# Substitutions in a nanobody against a DUF7674 family protein

The target is a DUF7674 family protein from Actinomycetes, possibly a single domain of it. The binder is a 117-residue nanobody (VHH).

Target sequence: MKNETEQFVTNLVQEFPSLRPILAESLEDNFGEMLPHLVMSDIVRWLANRSLQDRGLAGAILSWLESAYGEGSNEVQELIVVSGVEMIPDPGDPGSYLRDLLGPQLRATDPWRGTSKCEDE

Starting nanobody: QVQLQESGGGLVQPGGSLRLSCAASGSSGLVILMGWYRQAPGKQRELVAAITYLGKTNYADSVKGRFTISRDNAKNTVYLQMNSLKPEDTAVYYCTARYLGGRDDYWGQGTQVTVSS

In silico complex, binder last:
């Protein structure tokens, strides 16, 4: 029986099929074992490397994670923050645009919560 | 009931150093973000430094290179080492903490730091 965080990652990948290769590679690299914190950090790394044309998907995934954080157990919340939000590249580094896509609850966990360009408008 | 207990403020000459400490107690939840804000008379409260559970840090530009934030996760305690203090660092310094899943930040009572010759 899968634990709660394994089931969460399964649900995330089912919602966003573009993530299937990331999960598949992680399972292959780890001898069939689902490591939810590793998969989550791999997803964030993958999103950070996407082109500007692909950022709509990043927004949708982060919006989904925002809702899941608000409704999730402590284990799911920890997964999203510690292996998700904390893995977003720092301002000025490639991929930092992900910080601009955080919803309000996830933004509140970020040490740069007052530096978003969107807040200037 | 969550409590933030600050210590380490005081009066110091320009160029001096102080070390602030703040311990969070009263909850067994994970503290995902801790930080320091300051407020000088007549000014808005401003971020000084923040640190995540895994140690990622952000500093206000005015303190970079002079202040260092750190935390001890086993004690739920955040520290601010303040070196090369200037008169413009004079303010009440407030500790903050955000718990995993929480909707509000918790705030300490504040500790006065005065930099004066």
């Amino acid at each position: 029986m899968k634990n709660e965080t394994e089931q969460f990652v399964t649900n995330l990948v089912q919602e966003f099929p573009s993530l299937r290769p990331i999960l598949a590679e992680s399972l292959e690299d780890n001898f069939g074992e689902m490591l939810p914190h590793l998969v989550m950090s791999d997803i964030v790394r993958w999103l950070a490397n996407r082109s500007l044309q692909d950022r709509g998907l990043a927004g949708a995934i982060l919006s989904w994670l925002e809702s899941a954080y608000g409704e999730g157990s402590n284990e799911v919340q920890e997964l999203i923050v510690v292996s998700g939000v904390e893995m977003i590249p720092d301002p000025g580094d490639p991929g930092s645009y992900l910080r601009d896509l955080l919803g309000p609850q996830l933004r509140a966990t970020d040490p740069w919560r007052g530096t978003s360009k969107c807040e200037d408008e | 009931q969550v409590q933030l207990q600050e210590s380490g403020g005081g009066l110091v000459q320009p160029g001096g150093s102080l070390r602030l400490s703040c311990a969070a107690s009263g909850s067994s939840g994970l503290v995902i973000l801790m930080g320091w804000y300051r407020q000088a008379p007549g000014k808005q409260r401003e971020l000084v430094a923040a640190i995540t559970y895994l140690g990622k840090t952000n500093y206000a530009d005015s303190v970079k290179g002079r202040f260092t934030i750190s935390r001890d996760n086993a004690k739920n305690t955040v520290y601010l080492q303040m070196n090369s203090l200037k008169p413009e660092d004079t303010a009440v310094y407030y500790c903050t903490a955000r718990y995993l899943g929480g909707r509000d930040d918790y705030w300490g009572q504040g500790t006065q730091v005065t930099v004066s010759s």

The target site combines helical residues, including Tyr69, Glu78, Val81, Val82, Glu86 and Thr109, with loops at Ile88–Asp90 and Asp110–Arg113. Numbering is sequential along each chain, with no antibody scheme applied.

All structures and binding outcomes here are computer predictions, not measurements. Each variant is made from the running best and compared with it.

## 1. G101N

Gly101 in the binder's CDR3 makes a backbone hydrogen bond to target Tyr69. Predicted affinity for G101N is far lower than for the starting design.

Asn101 bonds to target Asn74 and Gln77 instead, and binder Asp105 loses its salt bridge to target Arg113. Glycine allows unusual backbone angles, so replacing it may distort the loop.

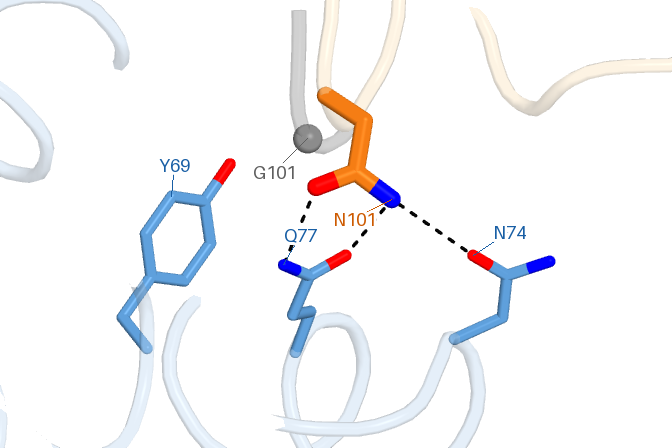
G101N near target Tyr69, Asn74 and Gln77, with the old residue gray, the new one orange and the target's residues blue. The close-ups each come from a single predicted structure, whose polar contacts are dashed; the text goes by what most predictions agree on, which may be fewer bonds.

## 2. L54I

Leu54 in CDR2 rests against target Val82 and Glu86, with a backbone hydrogen bond to the latter. With L54I, predicted binding holds about level, and the starting design stays.

Ile54 keeps only the packing against Glu86, suggesting that the other contacts are dispensable here.

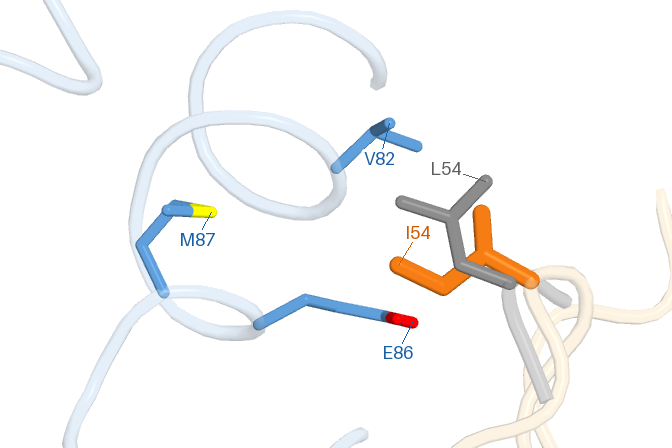
L54I beside target Val82, Glu86 and Met87.

## 3. Y53H

Tyr53 in CDR2 only grazes target Glu86. Y53H yields a tighter predicted binder and becomes the running best.

His53 also just grazes Glu86, and binder Leu54 loses its backbone bond to that residue. The contacts do not explain the gain.

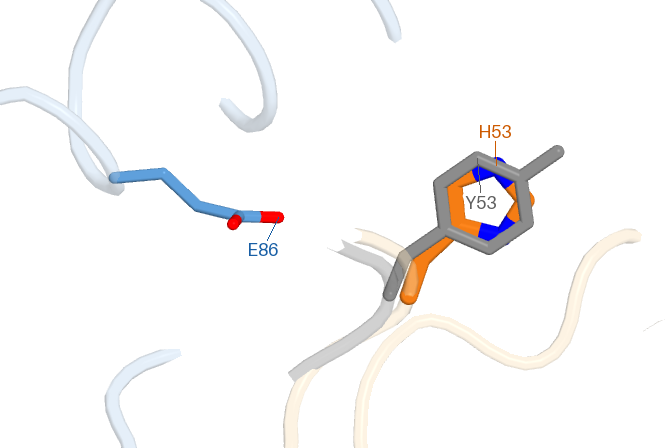
Y53H beside target Glu86.

## 4. L30Y+I32M+K56Y+L100Q

In CDR1, Leu30 touches target Glu78 and Ile32 touches target Thr109. Lys56 in CDR2 bonds to the target backbone at Glu86 and Ile88, forms a salt bridge with Asp90 and lies against Trp112, near the like-charged Arg99. Leu100 in CDR3 nestles among target Tyr69, Asn74, Gln77, Glu78 and Val81. The computed binding outlook is strongly negative.

The model finds no reliable pose. Removing the lysine's charge and making position 100 polar are both plausible costs, but this variant cannot separate them from the CDR1 changes.

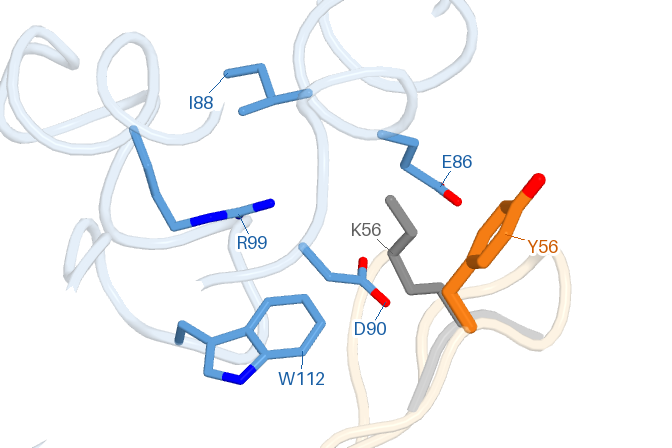
K56Y overlaid on the earlier pose, with target Glu86, Ile88, Asp90, Arg99 and Trp112.

## 5. L33V+N58S+L100F+G101A

Leu33 in CDR1 lies against target Pro111. Asn58 in CDR2 packs against target Pro111 and Trp112 and hydrogen-bonds to both. Leu100 and Gly101 meet the patch around target Tyr69. This variant is predicted to lower affinity sharply.

Its placement on the target is uncertain. Shorter side chains at the loop and bulkier ones at the helices could each spoil the fit.

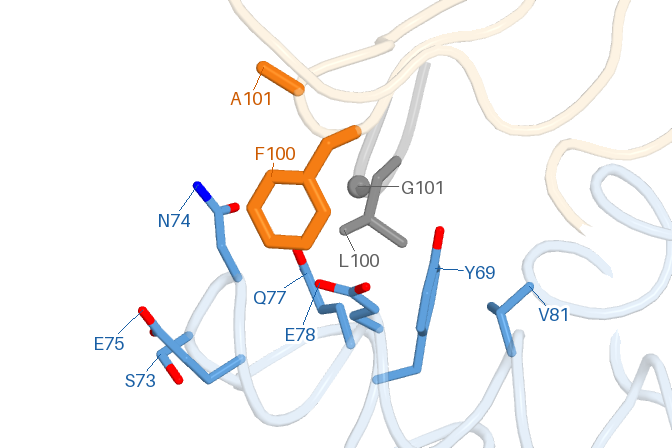
L100F+G101A overlaid on the earlier pose, with target Tyr69, Asn74, Gln77, Glu78 and Val81.

## 6. Y99G

Tyr99 in CDR3 has no consistent target contact. In the model, Y99G seems to bind much less strongly than the running best.

Gly99 brushes target Tyr69 and binder Arg98 gains target Ala108, but binder Leu100 slips off target Tyr69 and Val81. The tyrosine probably braces the loop that presents Leu100.

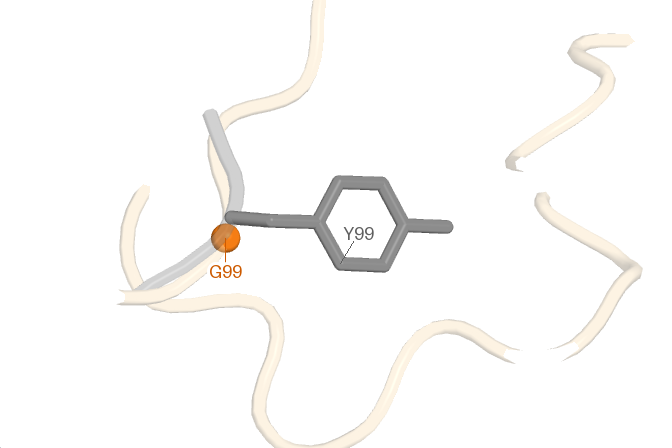
Y99G, with no target residue close enough to draw.

## 7. L33M

Binder Leu33 sits against target Pro111. Predicted affinity for L33M is far lower than for the running best.

Met33 still touches Pro111, so the contacts leave the drop unexplained. Leucine's branched shape may fit better than a flexible, unbranched chain.

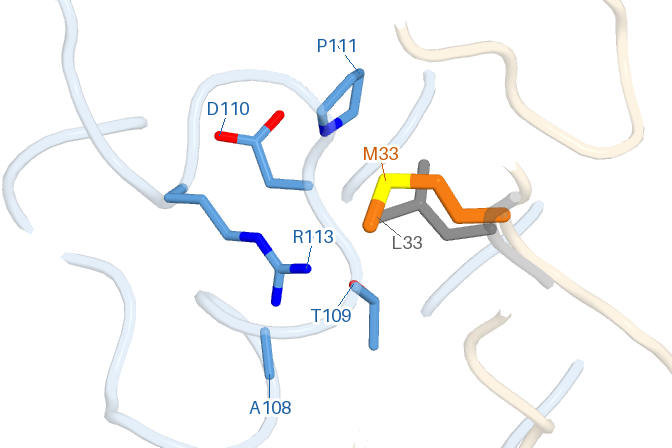
L33M beside target Ala108, Thr109, Asp110, Pro111 and Arg113.

## 8. L30P

Binder Leu30 leans on target Glu78. With L30P, predicted binding worsens greatly.

No dependable pose emerges. Proline shortens the side chain and restricts the backbone, and either could unsettle CDR1.

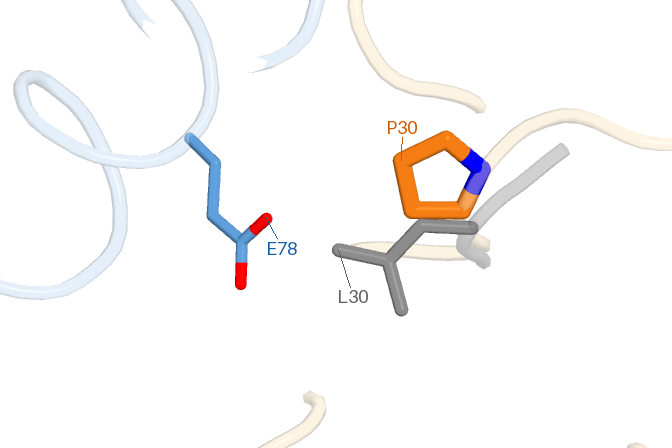
L30P overlaid on the earlier pose, with target Glu78.

## 9. G101Q

Binder Gly101 supplies the backbone bond to target Tyr69. G101Q yields a much looser predicted binder.

Gln101 bonds to target Asn74 and Gln77, and the pose shifts. Some contacts appear elsewhere, including binder Leu47 against target Thr115, but binder Leu100 leaves target Val81 and the salt bridge to target Arg113 breaks. As with asparagine, new hydrogen bonds apparently cannot repay the disruption.

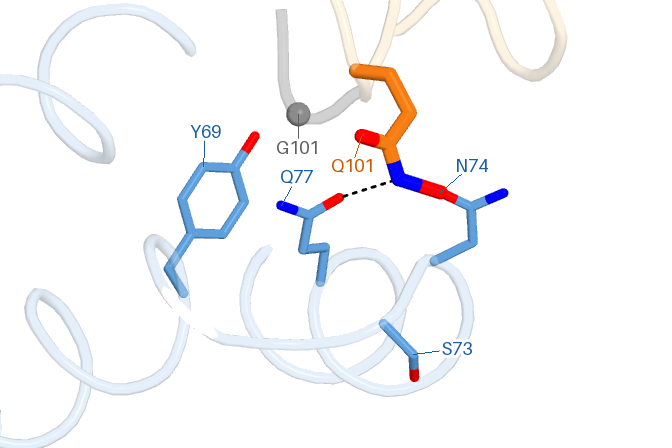
G101Q near target Tyr69, Ser73, Asn74 and Gln77.

## 10. L33V

Binder Leu33, which touches target Pro111, is now changed to valine alone. The computed binding outlook is strongly negative.

Val33 touches target Thr109 instead, and binder Arg98 gains target Ala108. Valine is probably too short to reach Pro111, though methionine shows that reach alone is not enough.

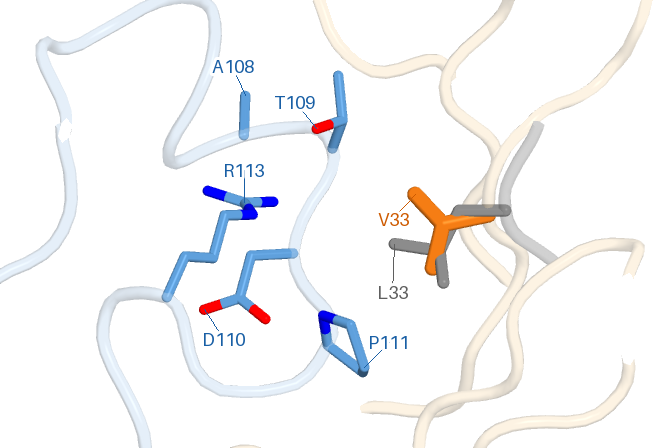
L33V beside target Ala108, Thr109, Asp110, Pro111 and Arg113.

## 11. L33F+A50L+N58K+R98F

Binder Leu33 and Ala50 touch target Pro111, while Asn58 bonds to target Pro111 and Trp112. Arg98 in CDR3 sits near the like-charged target Arg113. The variant is predicted to reduce affinity greatly.

Phe33 reaches target Thr109 and Pro111, Leu50 keeps Pro111, and Phe98 covers target Ala108 and Thr109. However, Lys58 lacks the hydrogen bond to Trp112, and binder Leu100 loses target Tyr69. Crowding around Pro111 may outweigh removing the repulsion, but no substitution can be singled out.

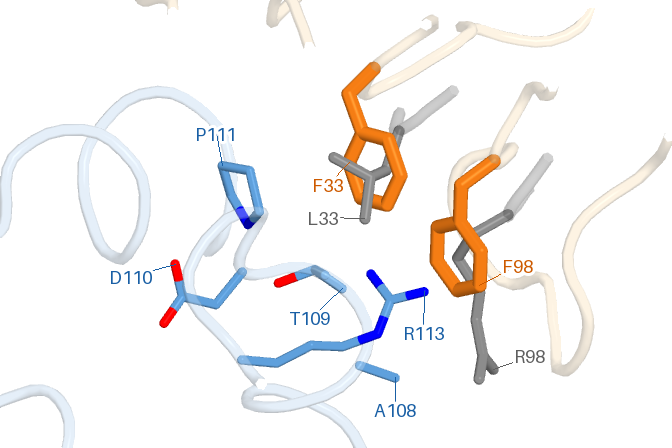
L33F+R98F beside target Ala108, Thr109, Asp110, Pro111 and Arg113.

## 12. T57W

Thr57 in CDR2 makes only glancing contact with target Trp112. In the model, T57W seems to bind less strongly than the running best.

Trp57 merely skims target Pro111 and Trp112. Binder Leu33 gains target Thr109, while binder Leu54 loses target Val82. The large ring apparently finds no pocket to fill.

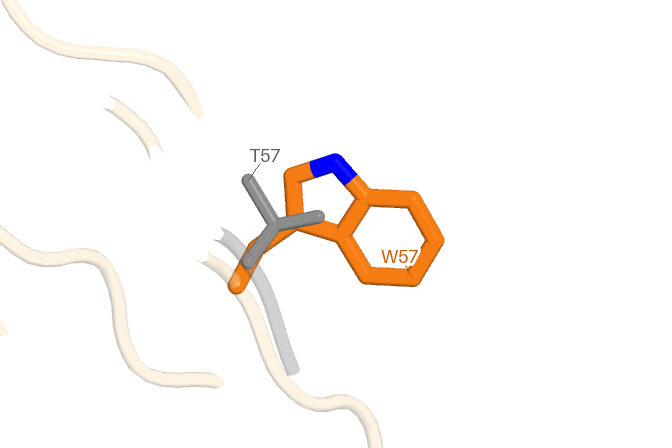
T57W, with no target residue close enough to draw.

## 13. L33G+T57I+R98K+L100M

Binder Leu33 touches target Pro111, Thr57 grazes target Trp112, Arg98 neighbors target Arg113, and Leu100 fills the patch between target Tyr69 and Val81. Predicted affinity is far lower than for the running best.

The complex cannot be placed with confidence. Stripping Leu33 is a reasonable suspect, given the single substitutions there, but the others may contribute.

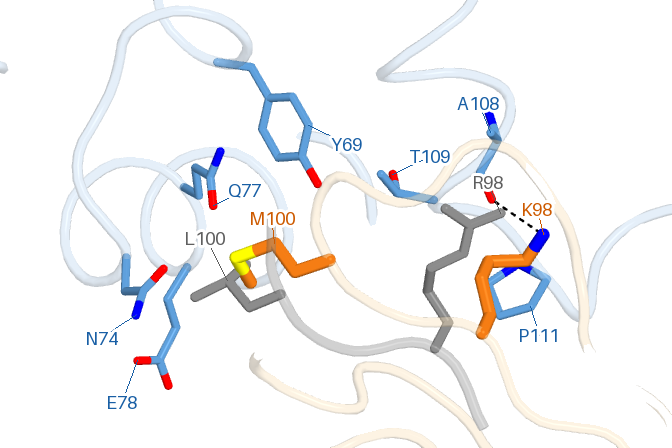
L100M+R98K near target Tyr69, Asn74, Gln77, Glu78, Ala108, Thr109 and Pro111.

## 14. N58L

Binder Asn58 hydrogen-bonds to target Trp112 and the backbone of Pro111. With N58L, predicted binding worsens greatly.

The pose shifts, leaving Leu58 against target Trp112 and Lys117. Binder Leu54 regains its backbone bond, but Ala50 loses target Pro111 and Lys56 loses target Trp112. Leucine is similar in size to asparagine but lacks the amide, which likely holds CDR2 in register.

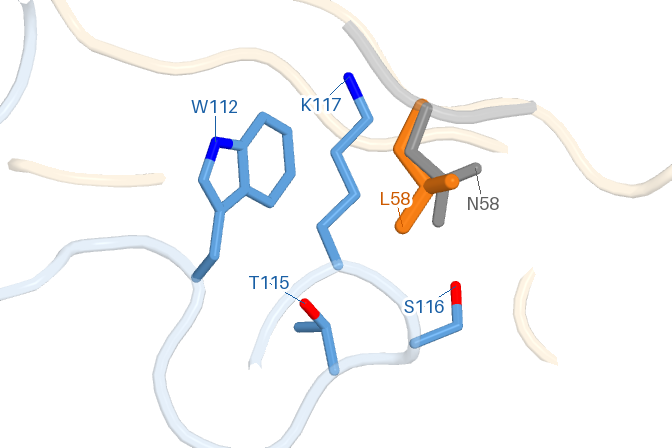
N58L near target Trp112, Thr115, Ser116 and Lys117, with the old binder overlaid on the new pose.

## 15. G101N

Binder Gly101, bonded to target Tyr69, is again replaced by asparagine, now with His53 present. This yields a much looser predicted binder.

Asn101 only brushes target Gln77 this time, and binder Arg98 gains target Ala108. The common thread with both amides at position 101 is loss of the Tyr69 bond, which may depend on glycine's geometry.

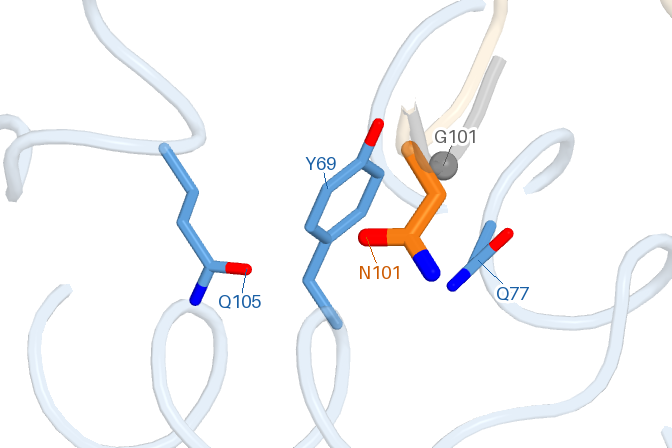
G101N near target Tyr69, Gln77 and Gln105.

## 16. T52S

Thr52 in CDR2 hydrogen-bonds to target Glu86 and packs against it and Pro111. The computed binding outlook is positive, and T52S joins Y53H in the running best.

Ser52 keeps the hydrogen bond and the Pro111 contact. Binder Leu33 extends to target Thr109 and Asp110, and Leu54 recovers its backbone bond to Glu86. Dropping the methyl group while keeping the hydroxyl probably lets the surfaces settle closer.

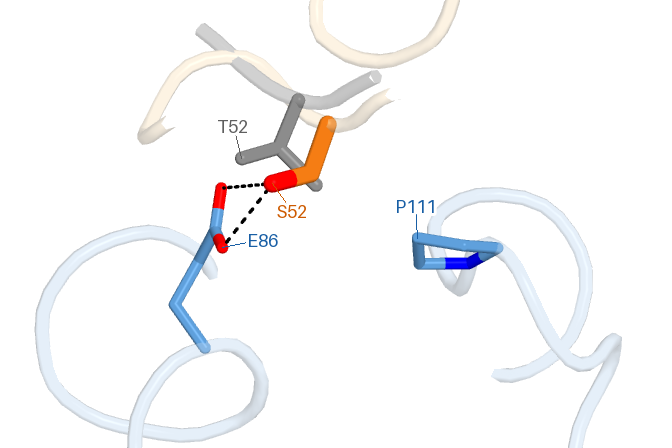
T52S beside target Glu86 and Pro111.

## 17. I32P+H53Y+G102E+R103L

Binder Ile32 rests on target Val81 and Thr109, and His53 grazes target Val82 and Glu86. In CDR3, Gly102 brushes target Tyr69, while Arg103 has no stable contact. The variant is predicted to enhance affinity and becomes the running best, undoing Y53H.

Pro32 keeps both contacts, Tyr53 makes a backbone hydrogen bond to Glu86, Leu103 packs against target Gln105, and Glu102 has no lasting partner. A stiffer CDR1 and the added contacts could each help, so the gain belongs to the set.

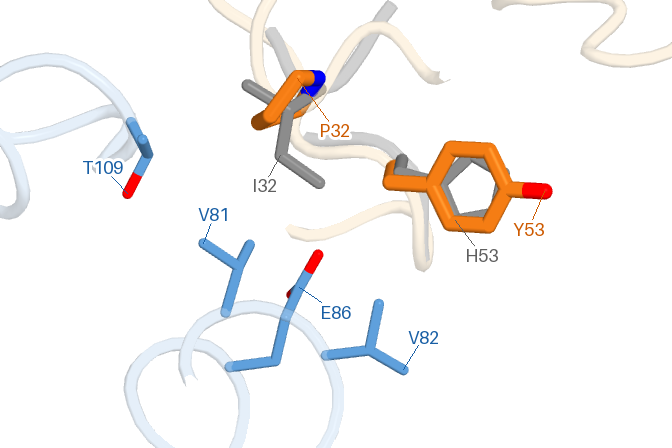
I32P+H53Y near target Val81, Val82, Glu86 and Thr109.

## 18. Y53E

Binder Tyr53 bonds to target Glu86 through the backbone. In the model, Y53E seems to bind far less strongly than the running best.

No trustworthy pose results. Tyrosine and histidine are both accommodated here, whereas glutamate removes the ring and is probably repelled by Glu86.

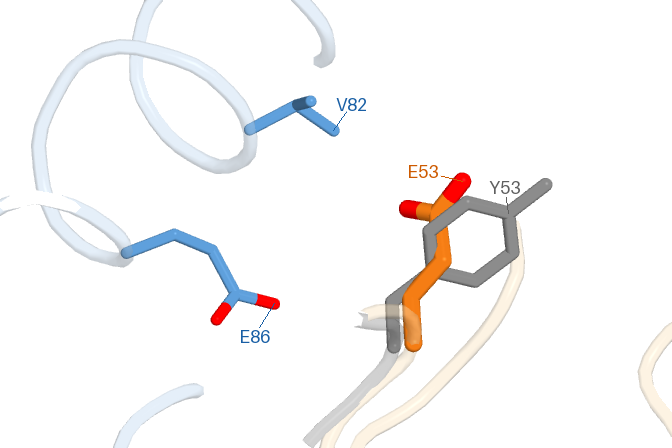
Y53E overlaid on the earlier pose, with target Val82 and Glu86.

## 19. K56Y

Binder Lys56 bonds to the target backbone at Glu86 and Ile88, pairs with Asp90 and lies against Trp112, close to Arg99. Predicted affinity for K56Y is far lower than for the running best.

The model settles on no pose. Tyrosine cannot reproduce the ammonium group's salt bridge and hydrogen bonding, which likely outweigh any repulsion from target Arg99.

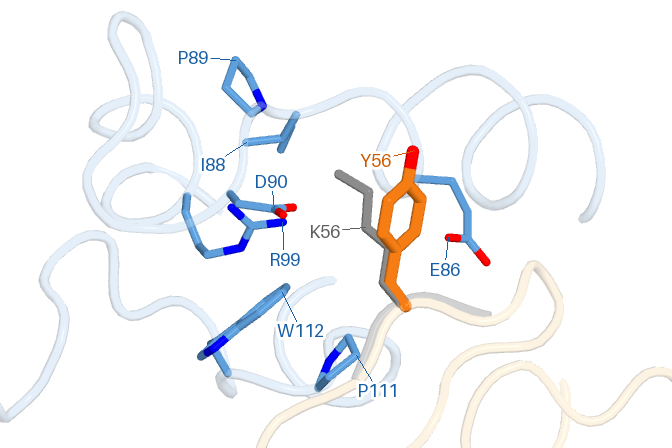
K56Y overlaid on the earlier pose, with target Glu86, Ile88, Pro89, Asp90, Arg99, Pro111 and Trp112.

## What this target wants

The overall best is variant 17, which differs from the start by I32P+T52S+G102E+R103L. It is predicted to bind far better than the start, with a confidently modelled interface.

Final nanobody: QVQLQESGGGLVQPGGSLRLSCAASGSSGLVPLMGWYRQAPGKQRELVAAISYLGKTNYADSVKGRFTISRDNAKNTVYLQMNSLKPEDTAVYYCTARYLGELDDYWGQGTQVTVSS

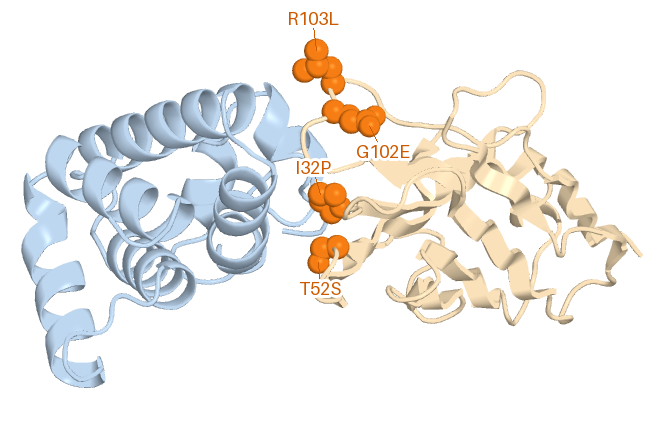
The final complex, with the target pale blue, the binder pale orange and side chains that differ from the start as orange spheres.

At the target's Pro111–Trp112 loop, the predictions favor leucine at binder position 33 and asparagine's amide at 58. Around target Glu86 and Asp90, they favor a small hydroxyl at 52, tyrosine or histidine at 53, leucine or isoleucine at 54, and lysine's positive charge at 56.

Along the helices, they favor keeping binder Leu30 and Gly101, with Tyr99 apparently supporting Leu100. Leu100 packs broadly but is never changed alone, and Pro32, Glu102 and Leu103 are supported only as a set with the return to Tyr53.

The predictions disfavor an acid at binder position 53, proline at 30, tryptophan at 57, glycine at 99, amide side chains at 101, and even conservative replacements of Leu33. New contacts are a poor trade when they come at the cost of those that hold the loops in place.